The target was a plant protein from the malvids, annotated as containing a leucine-rich repeat N-terminal domain. The sequence used may be only one domain of it.

Target sequence: MRLSFFFVPMLLLQYSIASLAMTTLSNLTTDQSTLLTFKARVVDYRSVLTNNWSISYPICTWIGISCGSRHQRVTALNLSDIGLGGTIPPHLGNLTVLVSLDVSLNNFHGRLPNELGRLRRLRFISFTLNKLSGSIPTWIGILSKLQMLSLRNNSFTGPIPNSLFNLSMLEMLKAKDNILDGNIPSRI

The starting design, a 64-residue minibinder: MKRYDLKIIVYAPDPDNPSEEEVFERKAKNITRKEAFEILREVLKKFPNHSFDLYLKEREVEEK

The site lay near the target's C-terminus and comprised a short strand (M172 to K174), a helical turn around F165, and neighboring loops. The binder laid its third strand alongside the target's strand and rested its helix against F165 and the loop around I184. All structures and outcomes here were computed, and none was tested experimentally. Each candidate was made from the best design so far, the incumbent, and compared with it.

## Candidate 1: L54->I

Carrying L54->I, the binder was predicted to bind more weakly than the incumbent. In the third strand, both leucine and isoleucine lay against target L173 and hydrogen-bonded to it through the backbone. The contacts therefore did not explain the loss, though isoleucine's branch near the backbone may have fitted less well.

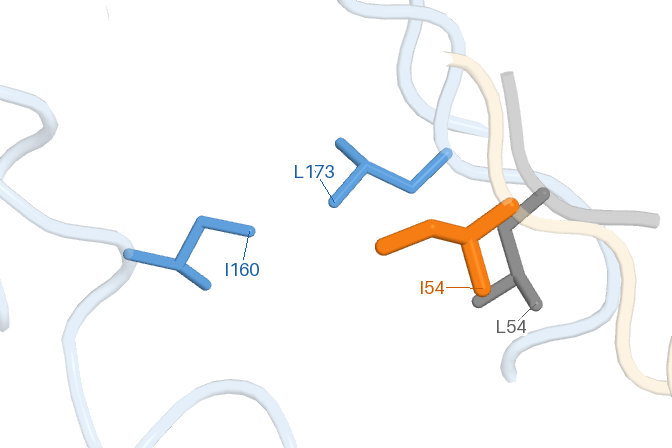
L54->I is shown beside target I160 and L173, with the old side chain gray, the new one orange and target residues blue. Dashes in these pictures mark polar contacts in a single prediction; the discussion ignores those that don't recur across predictions.

## Candidate 2: F52->S

The F52->S change greatly decreased predicted affinity. F52, also in the third strand, had nestled against target I160, L173 and A175 while its backbone paired with A175 and K176. With serine, no reliable binding pose emerged, probably because a small polar side chain left that hydrophobic patch uncovered.

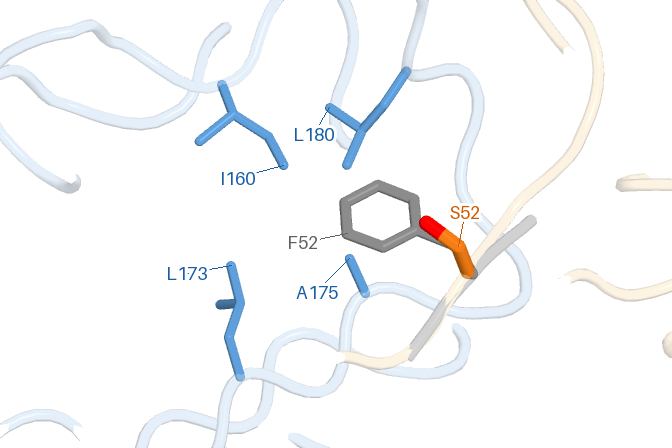
F52->S is shown with target I160, L173, A175 and L180.

## Candidate 3: Y11->Q, F37->L, R41->M

The variant with Y11->Q, F37->L and R41->M showed reduced binding in the model. Y11, in the first strand, had leaned on target K176. From the helix, F37 had touched target F165 and I188, while R41 had lain along I184, S186 and I188 and hydrogen-bonded to P185's backbone. The new pose was uncertain, and no single mutation could be blamed.

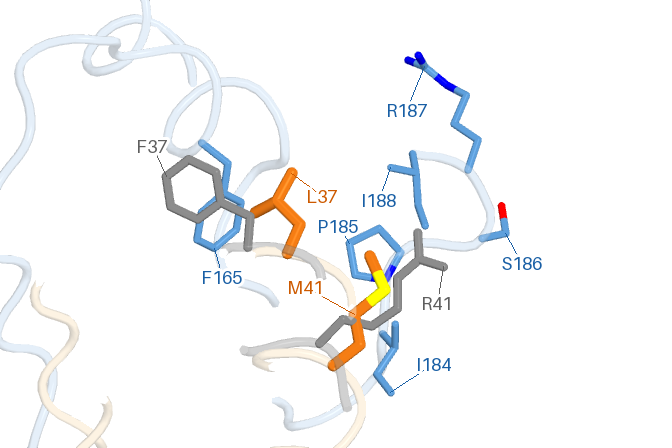
R41->M and F37->L are shown with target F165 and I184 through I188.

## Candidate 4: R41->Q, L44->V, L56->F

Set against the incumbent, the variant with R41->Q, L44->V and L56->F had inferior predicted binding. The helix mutations shortened R41 and L44, which had both met target I184, with L44 also touching G182. The strand mutation enlarged L56, which had paired with target E171. Lost reach or added bulk could have mattered, but there was no dependable pose to inspect.

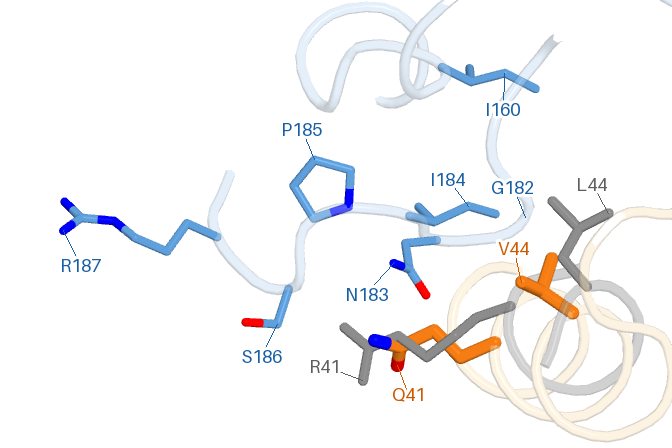
L44->V and R41->Q are shown with target I160 and G182 through R187.

## Candidate 5: L40->M

For this binder, L40->M was predicted to hinder binding. Leucine in the helix had rested on target I184, whereas methionine met F165 and the pose shifted. The longer, more flexible side chain may have seated the helix less favorably.

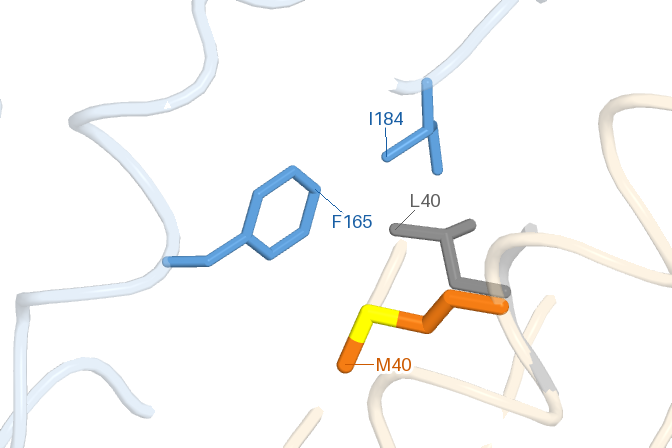
L40->M is shown with target F165 and I184.

## Candidate 6: E20->G, K27->L, R33->L

Carrying E20->G, K27->L and R33->L, the binder was expected to bind about as well as the incumbent, which stayed. Positions 20, in a loop, and 27, in the second strand, made no lasting target contact before or after. In the helix, R33 had hydrogen-bonded to the backbone of target L167, S168 and L170, while leucine only grazed F165 through S168. Binder Y4 gained a hydrogen bond to the S168 backbone, so gains and losses may have cancelled.

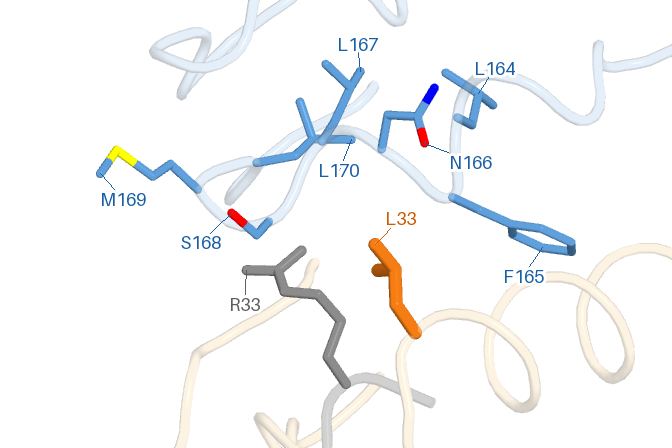
R33->L is shown with target L164 through L170.

## Candidate 7: Y4->L, Y11->V, D53->E

Together, Y4->L, Y11->V and D53->E decreased computed affinity. The first-strand tyrosines Y4 and Y11 had brushed target S168 and rested on K176, respectively. Third-strand D53 had touched target K174 and hydrogen-bonded to the backbone of A175 and K176. Removing the rings or lengthening the acid could have disturbed these contacts, but the pose was too uncertain to tell.

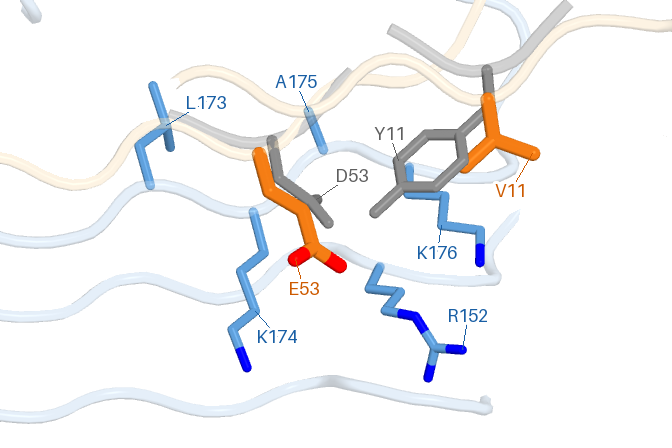
D53->E and Y11->V are shown with target R152 and L173 through K176.

## Candidate 8: F37->V, R41->P, F52->I

The variant with F37->V, R41->P and F52->I showed reduced predicted binding. It gave no trustworthy pose. It lacked the rings that had covered target F165 and L173, and proline, which tends to disrupt helices, replaced the arginine that had bonded to target P185. Any of these could have contributed.

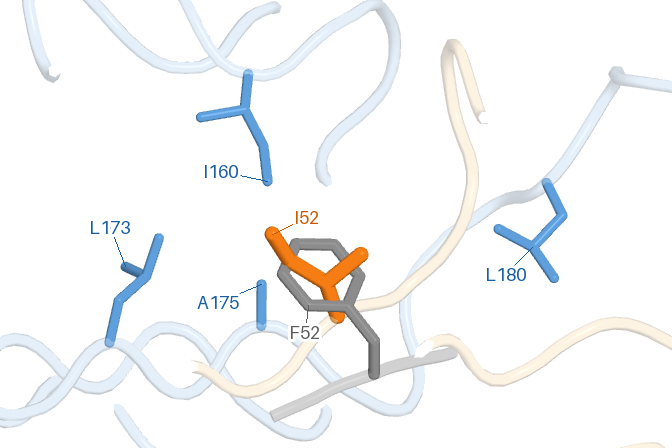
F52->I is shown with target I160, L173, A175 and L180.

## Candidate 9: E20->G

Set against the incumbent, E20->G had superior predicted binding, and this variant took its place. The loop glutamate had made no persistent target contact, while glycine lightly touched target K176 and D177. Neighboring binder E21 lost both its salt bridge with K176 and its closeness to the like-charged D177. Glycine's flexibility may have let the loop settle with less repulsion. The same mutation had brought no net gain in candidate 6, where its companions may have masked it.

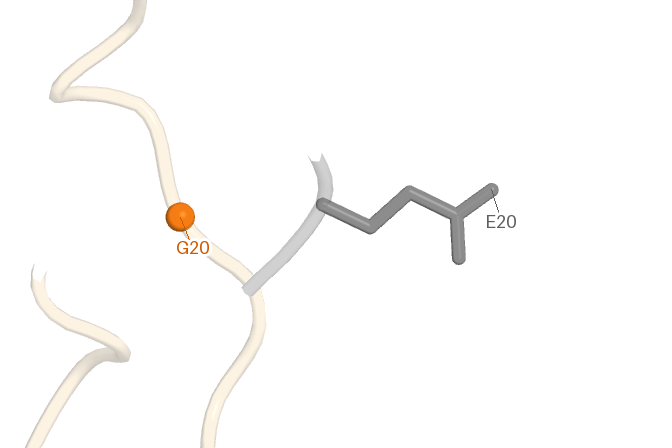
E20->G is shown with the old binder laid onto the new pose and no target residue close enough to draw.

## Candidate 10: Y11->F, R33->L, K45->R

For this binder, Y11->F, R33->L and K45->R were predicted to help binding greatly, and all were carried forward in the new incumbent. F11 kept the first strand's ring against target K176. L33 traded arginine's backbone hydrogen bonds for hydrophobic contact with target F165 and L167. Farther along the helix, R45 touched target G182 and hydrogen-bonded to its backbone, where lysine had held no stable contact.

Elsewhere, binder Y4 bonded to the target's S168 backbone, K34 met F165 and F37 reached I160, while L40 left F165. The helix seemed better seated, but no mutation could be credited alone.

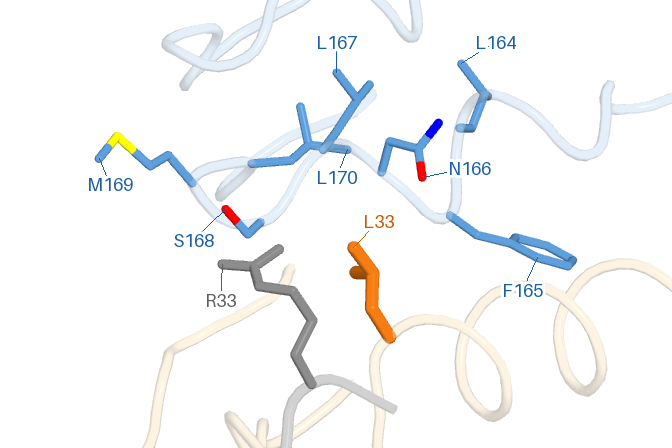
R33->L is shown with target L164 through L170.

## Candidate 11: K34->E

Carrying K34->E, the binder was predicted to bind far more weakly than the incumbent. Lysine in the helix had lain against target F165, but glutamate found no steady partner. Binder R41 also lost its hydrogen bond to the target's I160 backbone and its contacts with F165 and G182. Lysine's long chain and positive charge can both suit an aromatic ring, and its loss may have unsettled the helix.

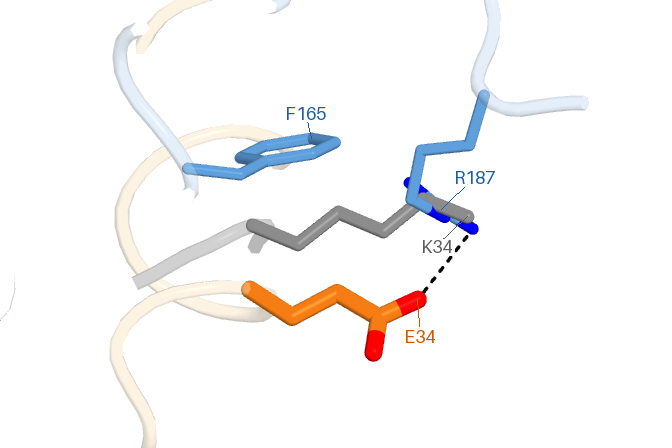
K34->E is shown with target F165 and R187.

## Candidate 12: F11->K

The F11->K change sharply decreased modelled affinity. The first-strand ring had rested on target K176, and with lysine the model found no convincing pose. Replacing a flat packing surface with a positive charge beside another lysine was a plausible cause.

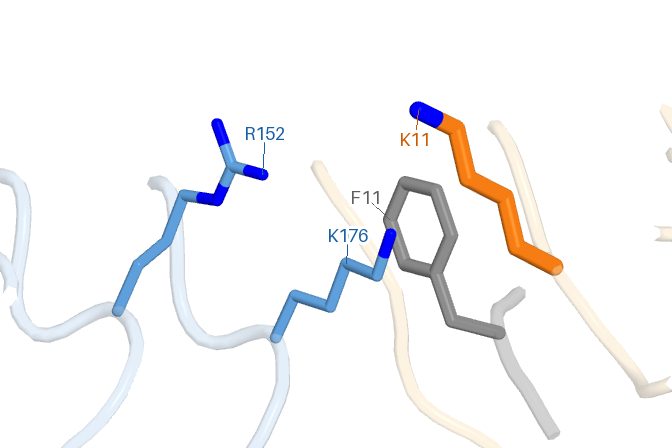
F11->K is shown with target R152 and K176.

## Candidate 13: K34->L

The K34->L variant showed much reduced predicted binding. Like glutamate, leucine failed to keep the helix's contact with target F165 at this position. Binder L33 lost target L167, F37 lost I160, and R41 lost its bond to the I160 backbone while gaining contact with I184. Since acidic and hydrophobic replacements both fared badly, lysine's reach, positive charge or both probably mattered.

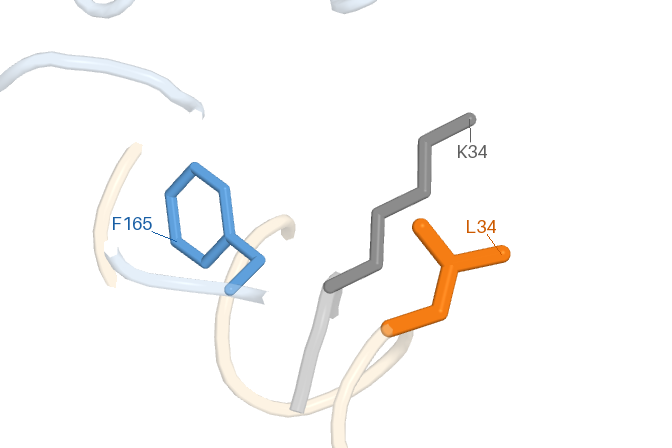
K34->L is shown with target F165.

## Candidate 14: F52->Y

Set against the incumbent, F52->Y had far inferior predicted binding. Tyrosine kept the third strand's backbone pairing and the contacts with target L173, A175 and L180, but lost I160. Its hydroxyl may have been too polar or bulky there. Together with the serine result, this suggested a preference for a large, wholly nonpolar side chain.

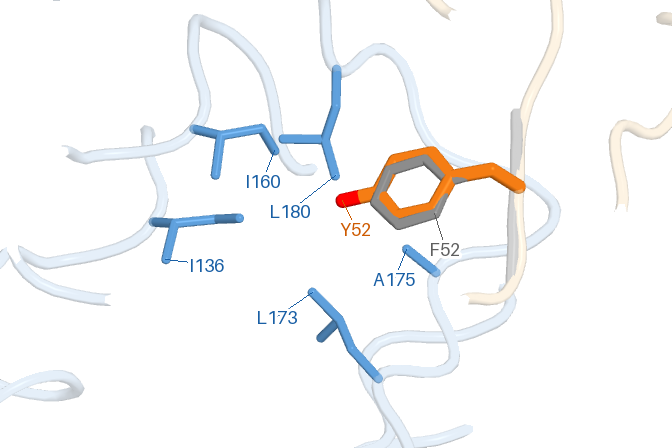
F52->Y is shown with target I136, I160, L173, A175 and L180.

## Candidate 15: Y55->R

For this binder, Y55->R was predicted to hinder binding severely. Both side chains touched target M172 from the third strand, but with arginine, neighboring binder L56 no longer packed against target E171. A flat ring may have covered methionine and steadied the strand's end better than a flexible, charged chain.

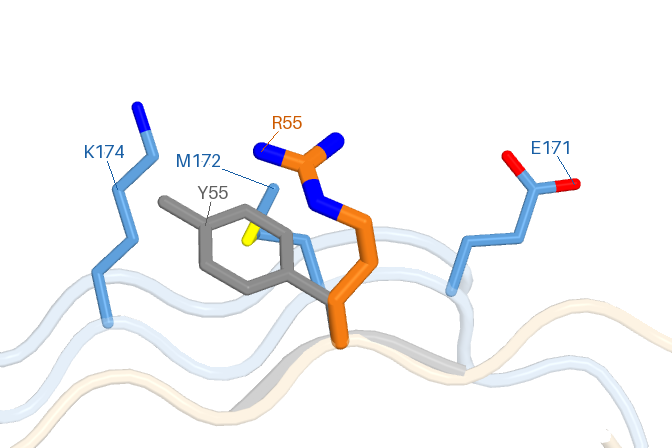
Y55->R is shown with target E171, M172 and K174.

## What the target wanted

The overall best was candidate 10, carrying Y11->F, E20->G, R33->L and K45->R. Its predicted binding was far better than the starting design's, and its interface was modelled with confidence.

Final sequence: MKRYDLKIIVFAPDPDNPSGEEVFERKAKNITLKEAFEILREVLRKFPNHSFDLYLKEREVEEK

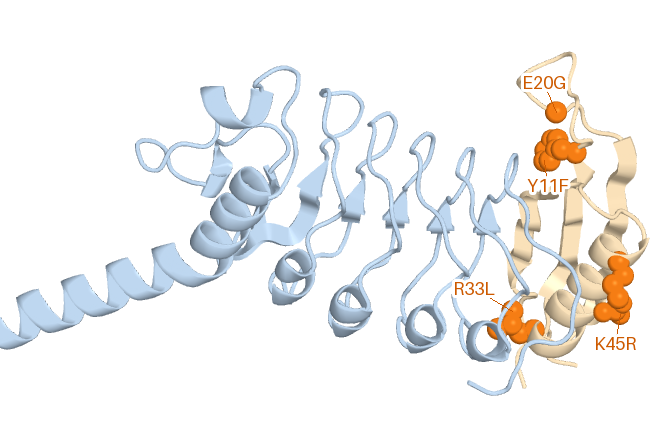
The final complex is shown with the target pale blue, the binder pale orange and side chains that differ from the start as orange spheres.

The predictions favored a binder strand, positions 51 to 56, paired with the target's backbone along E171 to K176. Its preferred side chains were phenylalanine at 52 for the hydrophobic patch around target I160 and L173, leucine at 54, and tyrosine at 55 over M172. D53 added a salt bridge with target R152. Nearby, the predictions favored a ring at binder position 11 against target K176, and glycine over glutamate at 20.

On the helix, the favored design placed L33, K34 and F37 around target F165, set L40 and L44 against I160, and used R41 and R45 to hydrogen-bond to the backbone of I160 and G182. Of these, only K34 and L40 were tested singly.

The predictions argued against polar groups at binder position 52, positive charge at 11 or 55, and glutamate or leucine at 34. Even the conservative L54->I and L40->M lowered predicted binding, so shape appeared to matter as well as chemical class.